# Swaps in an antibody Fv modelled against a KTSC domain-containing protein

The starting design is a 237-residue Fv that sits on a mostly helical face of a KTSC domain-containing protein from a marine sediment metagenome. All structures and binding effects described here are computed, not measured.

Target: MTIKEFEIQYALGSLSEYTKDQLAYDSDTSKGILIILSTDKNYSIRYRVAGNFNTPKEVLTKLSVDKDWYVKWRAIRHMSGDLNK

Starting design: VH: EVQLVESGGALVQPGRSLRLSCAASGFTFSRSEMHWVRQAPGKGLEWVSGIGDGGGYRGYADSVKGRFTISRDNAKNSLYLQVNSLRAEDTALYYCVKDQFFYDRRLGLADYEVYWGQGTLVTVSS VL: DIVMTQFPLSLPVTPGEPASISCRSSQSLQLSPDFIFLDWYLQKPGQSPQLLIYLVSKRASGVPDRFSGSGSGTDFTLKISRVEAEDVGVYYCMQELYTNTFGQGTRLEIK

This is the structural model for those sequences.
């Protein structure tokens, strides 16, 4: 799914929670899609973004102060690893 | 049902390298956080390295940073630990560990599952 | 790394008596008011370790209710209300907030 196609479908609210979870999990998902999903209202999606290898450092920093403790914890652990970007 | 089978441990000289493997079955490997924990003979547990299910978390104990590399192959349900520049103090039984935290805010559920393999022995001796 | 310090390191007990093991972390393990990332493990002789307690006080599946955990911030306690012979082994606290770190272990023995 291209970033442009994703932006349209996301704005329309036509993406299922399952599809968003799969995109947030997938190691091939573009940074642009991950940035958008990092602000999703569903904490589970933000949790998946916090654990994705390709998630930008700036996004991880924002997620490390997320209102949801589960998202915060995931982001903090990701940032603490030696291979964080 | 959950099975974790480690392999690759051997007797080696200092400065050599090994690749440890863990074959996993009986659970969704790709959705589990995986770890290596070691125990030197007669000593306590030492966490060595961990890798997240999304690949974004890769952590190492200070004692192994720069020498050890954790990786996973989700298609093969396998966890790996490349152990380089081995020292006598790396002599230990190396455990493969699966953990998975279940959290559902609607149900107020927090549950934690942890499973350990039998270990593979690495002996570093001149 | 977060340093985890256990005491005592050796704990001889009489069967049927209570036991208490302390764990201290070098920094707070508390991420929010309700979530503190401290776990306890037991390694029985000749066995792989097993999870006893997670998130300070939650018993893992199959763990008897004579085991209880408490604490906050940097100070944590595992209690066994009445020690049984099968409780012999080495008890470890572990933090999972940043990476993972075990304490040195407390060897519980029947005297």
């Amino acid at each position: 799914m291209t970033i442009k196609e994703f932006e349209i479908q996301y704005a329309l609210g036509s993406l299922s929670e399952y599809t968003k979870d799969q995109l947030a999990y997938d190691s091939d998902t573009s940074k642009g899609i991950l940035i958008i999903l990092s602000t999703d209202k569903n904490y589970s999606i933000r949790y998946r973004v916090a654990g994705n290898f390709n998630t930008p450092k700036e996004v991880l920093t924002k997620l490390s102060v997320d209102k949801d403790w589960y998202v915060k914890w995931r982001a903090i652990r990701h940032m603490s690893g030696d291979l964080n970007k | 049902e959950v099975q974790l089978v480690e392999s690759g441990g051997a007797l080696v000289q200092p400065g050599r390298s090994l690749r440890l493997s863990c074959a996993a079955s009986g659970f969704t490997f790709s959705r589990s956080e995986m770890h290596w924990v070691r125990q030197a003979p007669g000593k306590g547990l030492e966490w060595v390295s961990g890798i997240g299910d999304g690949g974004g978390y890769r952590g190492y104990a200070d004692s192994v940073k720069g020498r050890f590399t954790i990786s996973r192959d989700n298609a093969k349900n396998s966890l790996y630990l490349q152990v380089n520049s081995l020292r006598a103090e790396d002599t230990a039984l190396y455990y493969c560990v699966k953990d998975q935290f279940f959290y559902d805010r609607r149900l107020g559920l927090a549950d934690y599952e942890v499973y350990w393999g039998q270990g593979t022995l690495v002996t570093v001796s001149s | 790394d977060i340093v985890m310090t256990q005491f005592p390191l050796s704990l001889p007990v009489t069967p049927g008596e209570p036991a208490s093991i302390s764990c201290r972390s070098s920094q707070s393990l508390q991420l929010s008011p309700d979530f503190i990332f401290l776990d306890w493990y037991l390694q029985k002789p000749g066995q792989s370790p097993q999870l006893l307690i997670y998130l300070v006080s939650k018993r893992a599946s199959g763990v008897p209710d004579r085991f209880s955990g408490s604490g906050s911030g940097t100070d944590f306690t595992l209690k066994i209300s009445r020690v049984e012979a099968e409780d012999v082994g080495v008890y470890y606290c572990m933090q999972e907030l940043y990476t993972n770190t075990f304490g040195q272990g407390t060897r519980l023995e029947i005297k």

Numbering is sequential along each chain. Heavy-chain CDR-H1 and CDR-H2 lie across target Y25, R48, R74 and R77. CDR-H3 meets target Y43, W69, Y70 and W73, while the light chain covers the helix from target W69 to S80.

## Heavy-chain E33D + light-chain E96N

Heavy-chain E33 (CDR-H1) forms a salt bridge with target R77. Light-chain E96 (CDR-L3) rests on target W73 and hydrogen-bonds through its backbone to W73 and R77. This candidate is predicted to bind more strongly than the start and becomes the working design. The shorter D33 pairs with target R74 instead, and N96 keeps both backbone bonds. The new pairing may fit better, but neither swap is tested alone.

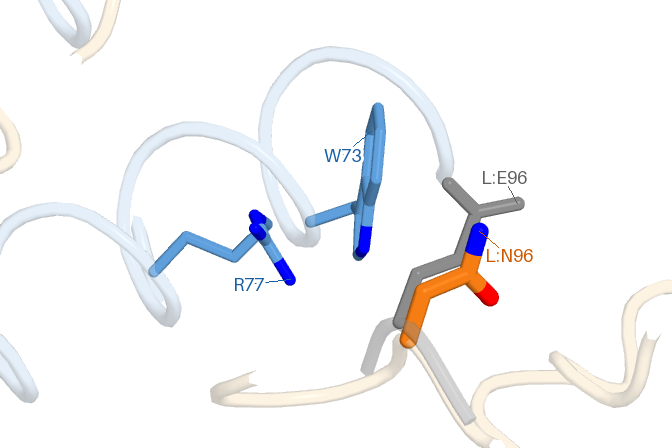
Light-chain E96N beside target W73 and R77, with the old side chain gray, the new one orange and target residues blue. Each close-up shows one of several predicted models, with close polar atoms joined by dashes; the discussion ignores those that don't recur across predictions.

## Heavy-chain R31Q + G56K + R58G + light-chain F35P

Heavy-chain R31 pairs with target D21 and lies against Y25 and R48. In CDR-H2, G56 hydrogen-bonds to target G51 and H78, and R58 grazes G81. Light-chain F35 contacts target W69. The predicted verdict is strongly destabilizing for binding. Q31 loses the salt bridge, P35 keeps its contact, and CDR-H2 shifts, with K56 against target F53 and L83. Lysine may not fit where glycine lay so close.

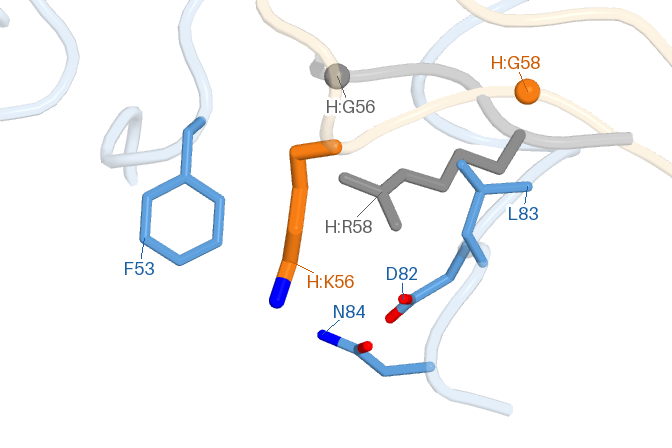
Heavy-chain G56K + R58G near target F53, D82 and L83, with the old binder overlaid on the new pose.

## Heavy-chain D53W + D104S

D53 (CDR-H2) bridges target R48 and R74 and bonds to Y25 through its backbone, while D104 (CDR-H3) skims Y43. For this binder, the swaps are predicted to hinder binding severely. W53 lies against target Y25, R48 and G51, and S104 remains peripheral. The likely cost is losing an acid between two arginines.

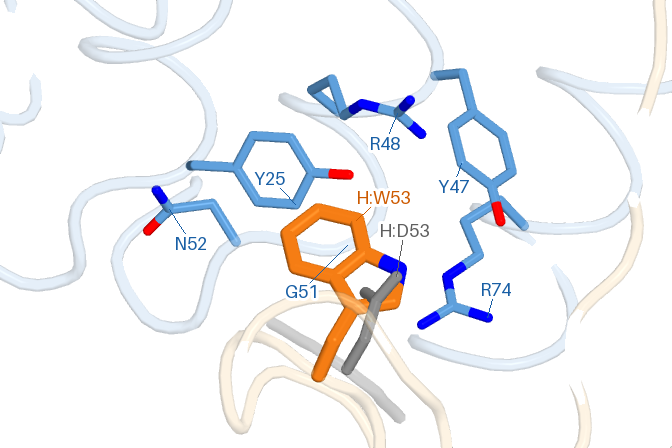
Heavy-chain D53W among target Y25, R48, G51 and R74.

## Heavy-chain G52N + F101L + Y103K + light-chain F35K

Heavy-chain G52 grazes target R74. In CDR-H3, F101 and Y103 both contact target W69 and Y70, and Y103 also meets Y43. Light-chain F35 lies on target W69. This candidate is expected to bind more strongly and becomes the working design, with all four swaps. N52 bonds to the backbone of target G51, L101 contacts W69 and W73, and K35 stays on W69. K103 lies along the same three aromatic rings as the tyrosine and adds a salt bridge to target D68. The new polar contacts plausibly outweigh several lost backbone bonds.

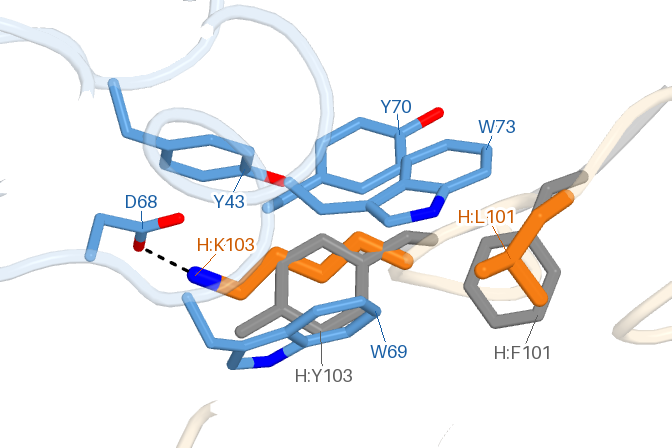
Heavy-chain Y103K + F101L beside target Y43, D68, W69, Y70 and W73.

## Heavy-chain D53E + Y57W

D53 pairs with target R48 and R74. Y57 (CDR-H2) rests on target R77 and H78 and hydrogen-bonds to R74. The computed verdict is roughly neutral for binding, so the working design stands. E53 keeps both salt bridges, and W57 keeps the packing while bonding to the backbone of R77. Preserving an acid and a large ring probably explains the tolerance.

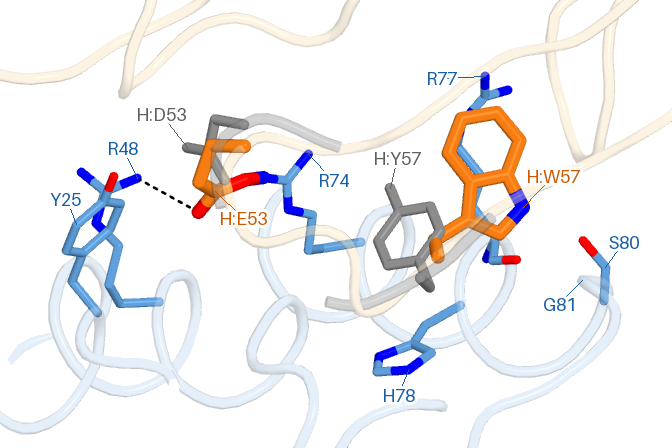
Heavy-chain Y57W + D53E near target R48, R74, R77 and H78.

## Light-chain N96G

N96 bonds to target W73 and R77 through its backbone. For this binder, N96G is predicted to hinder binding greatly. Both bonds survive, but light-chain T99 loses target S80, and N100 loses its bond to R77. Glycine may loosen CDR-L3, although the contacts only partly explain so large an effect.

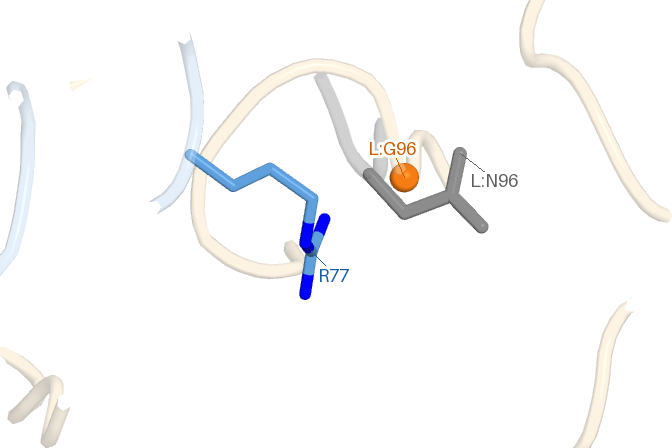
Light-chain N96G beside target R77.

## Light-chain Y98I

Y98 (CDR-L3) lies against target I76. This candidate is predicted to bind more weakly than the working design. I98 only brushes target I76, R77 and S80, suggesting that the shorter, branched side chain cannot cover the helix as the ring does.

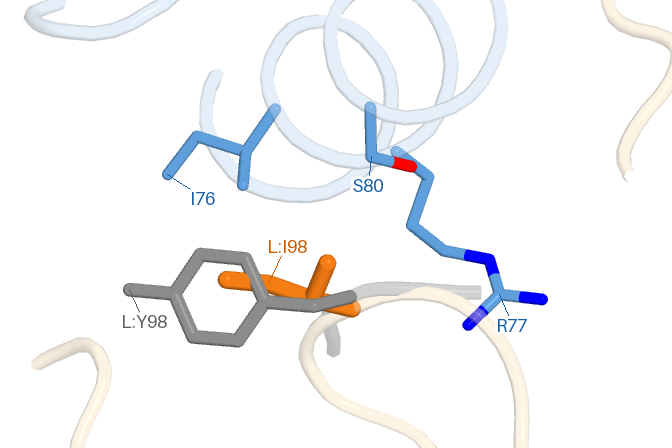
Light-chain Y98I near target I76, R77 and S80.

## Heavy-chain G54N

G54 (CDR-H2) makes only glancing contact with target Y25. The predicted verdict is stabilizing for binding, and the candidate becomes the working design. N54 rests on Y25 and hydrogen-bonds to its backbone, so a small amide appears to fill unused space. Heavy-chain F102 also takes over from L101 at target W69 and Y70, a shift seen in the D53E + Y57W and Y98I candidates too, and so unlikely to explain the gain.

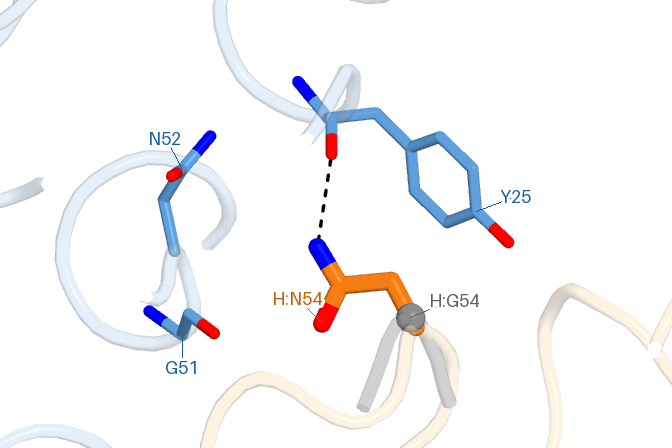
Heavy-chain G54N beside target Y25, G51 and N52.

## Heavy-chain Y57Q + R58Y + K103N + light-chain F37L

Heavy-chain Y57 contacts target G51, R74, R77 and H78, R58 skims G81 and D82, and K103 pairs with D68 beside the aromatic patch. Light-chain F37 (CDR-L1) spans target W69 and W73. For this binder, the set is expected to hinder binding badly. N103 has no stable contact, Q57 loses target G51 and R74, and L37 keeps only W73. New bonds from Y58 to target D82 and N84 apparently cannot compensate.

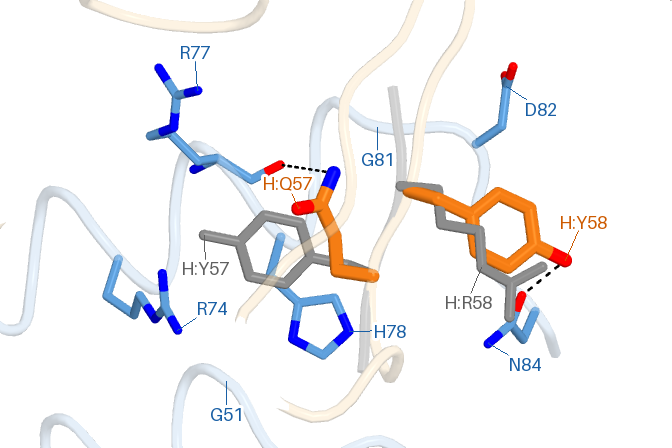
Heavy-chain Y57Q + R58Y near target R74, R77, H78, D82 and N84.

## Heavy-chain Y57L + light-chain N100S

Heavy-chain Y57 lies on target G51, R77 and H78 and bonds to R74, while light-chain N100 grazes R77. This candidate is predicted to bind much more weakly. L57 contacts target G51, F53 and H78 but neither arginine, and S100 has no lasting partner. Losing the ring against R77 is a plausible cause.

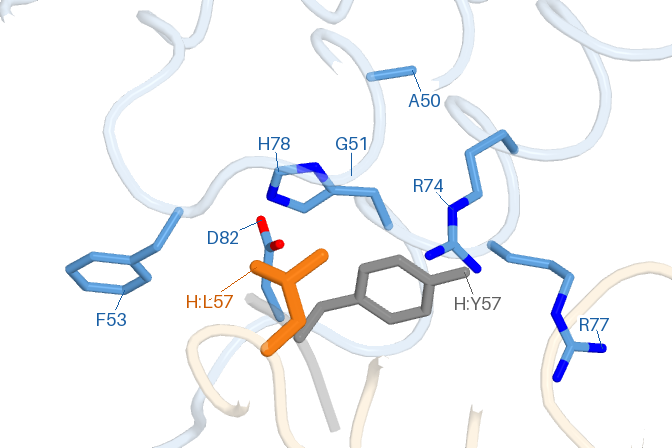
Heavy-chain Y57L among target G51, F53, R74, R77 and H78.

## Heavy-chain G56K + R58V

G56 lightly touches target G51, N52, F53 and H78, and R58 skims G81 and D82. The modelled verdict is strongly destabilizing for binding. No reliable binding arrangement emerges. Crowding by K56 would fit both candidates carrying it, though both also replace R58.

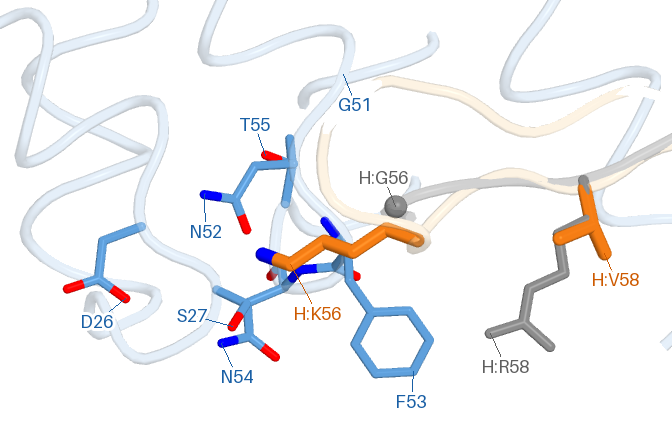
Heavy-chain G56K + R58V near target G51, N52 and F53, overlaid on the earlier design's pose.

## Heavy-chain L101I + light-chain L31P

Heavy-chain L101 now only brushes target Y47 and Y70, whereas light-chain L31 (CDR-L1) rests on K72 and W73. For this binder, the pair is predicted to hinder binding severely. Its placement on the target is uncertain, so contacts offer no explanation. Proline might distort CDR-L1.

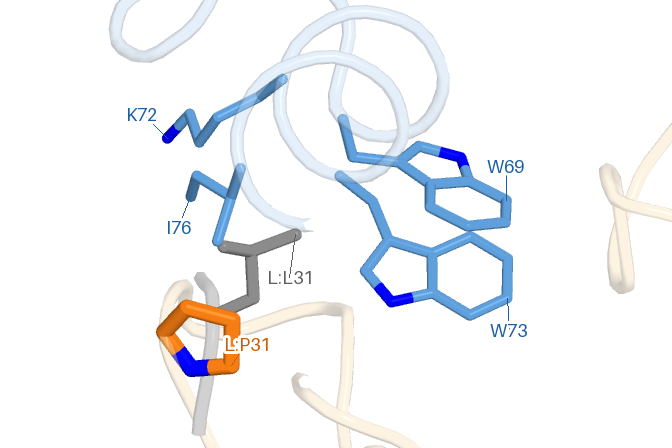
Light-chain L31P near target W69, K72 and W73, overlaid on the earlier design's pose.

## Heavy-chain D104Y + R106D + light-chain F37P + Y98I

In CDR-H3, D104 now pairs with target R48, and R106 lies on Y18. Light-chain F37 spans target W69 and W73, and Y98 contacts I76, R77 and S80. This candidate is expected to bind more weakly. Y104, D106 and I98 make only faint contacts, P37 loses target W69, and heavy-chain K103 loses its bridge to D68. Y98I alone is already predicted to weaken binding, so the other swaps' share is unclear.

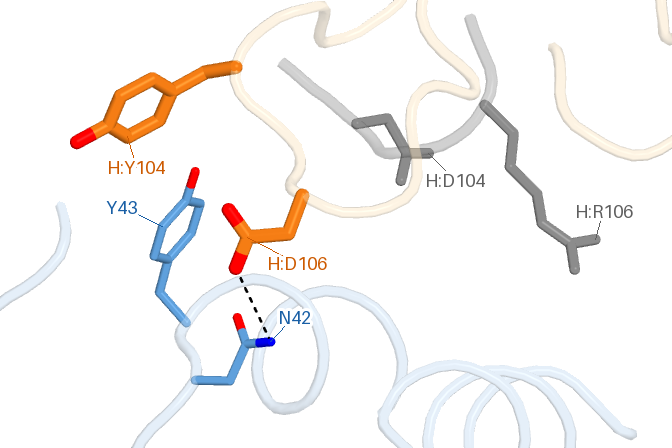
Heavy-chain R106D + D104Y near target N42 and Y43, with the old binder overlaid on the new pose.

## Heavy-chain D53P + Y57F + L101A + light-chain L97I

Heavy-chain D53 bridges target R48 and R74, Y57 bonds to R74, and L101 skims Y47 and Y70. The backbone of light-chain L97 bonds to target W73. The predicted verdict is heavily destabilizing for binding. The complex has no dependable pose. Removing both the acid and the hydroxyl that engage target R74 may contribute.

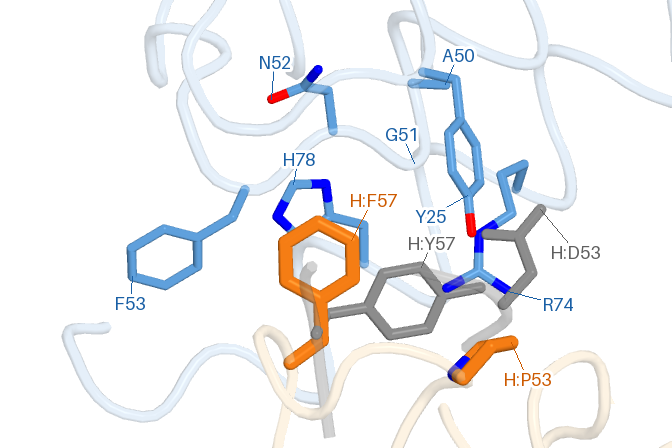
Heavy-chain Y57F + D53P near target Y25, G51, R74 and H78.

## Heavy-chain N52V + light-chain L97S

Heavy-chain N52 bonds to the backbone of target G51, and light-chain L97 bonds to W73 through its own backbone. For this binder, the swaps are predicted to hinder binding greatly. The modelled position is too uncertain to assign contacts. Valine cannot make the amide's hydrogen bond, but serine could also unsettle CDR-L3.

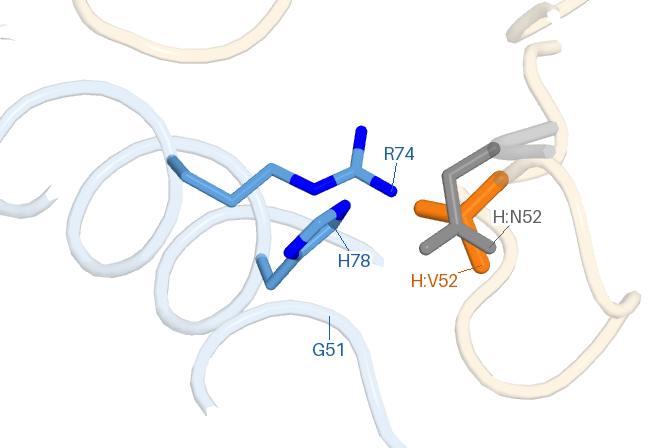
Heavy-chain N52V near target G51, R74 and H78.

## Heavy-chain R31L + D104N + light-chain F37L + Y98R

Heavy-chain R31 and D104 pair with target D21 and R48, respectively. Light-chain F37 covers target W69 and W73, and Y98 covers I76 and S80. This candidate is predicted to bind far more weakly. Both salt bridges vanish, L37 keeps only W73, and R98 keeps only I76. The losses probably add up.

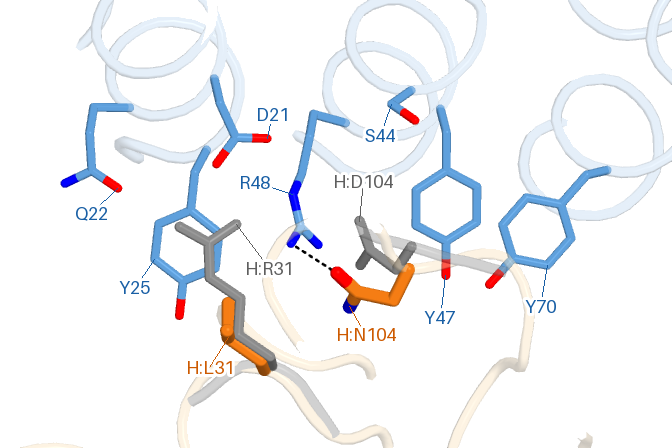
Heavy-chain R31L + D104N near target D21, Y25 and R48.

## The final design and what the target wants

The best design is the G54N candidate, carrying heavy-chain E33D + G52N + G54N + F101L + Y103K and light-chain F35K + E96N. Its interface is confidently modelled, and it is predicted to bind far more strongly than the start.

Final design: VH: EVQLVESGGALVQPGRSLRLSCAASGFTFSRSDMHWVRQAPGKGLEWVSGINDNGGYRGYADSVKGRFTISRDNAKNSLYLQVNSLRAEDTALYYCVKDQLFKDRRLGLADYEVYWGQGTLVTVSS VL: DIVMTQFPLSLPVTPGEPASISCRSSQSLQLSPDKIFLDWYLQKPGQSPQLLIYLVSKRASGVPDRFSGSGSGTDFTLKISRVEAEDVGVYYCMQNLYTNTFGQGTRLEIK

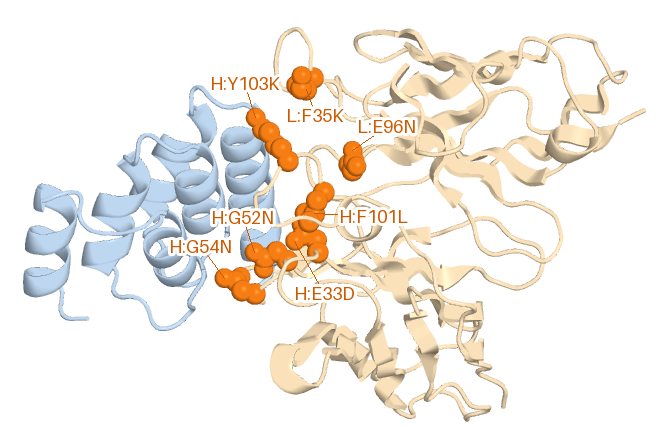
The final complex, with the target pale blue, the binder pale orange and side chains that differ from the start as orange spheres.

The predictions favor complementary charges: acids at heavy-chain 33, 53 and 104 for target R74 and R48, arginine at heavy-chain 31 for target D21, and lysine at heavy-chain 103 for target D68. They also favor asparagines at heavy-chain 52 and 54, which reach the backbone of target G51 and Y25.

Rings supply much of the modelled packing. Heavy-chain F102 and light-chain F37, helped by light-chain L31, cover the target patch of W69, Y70 and W73. Light-chain Y98 covers target I76, and heavy-chain tyrosine or tryptophan at 57 suits target R77 and H78.

The clearest swaps to avoid are light-chain N96G and Y98I, each predicted to weaken binding alone. Combined swaps also argue, less directly, against removing the salt bridges, shrinking those rings, placing lysine at heavy-chain 56 or putting proline into the contacting loops.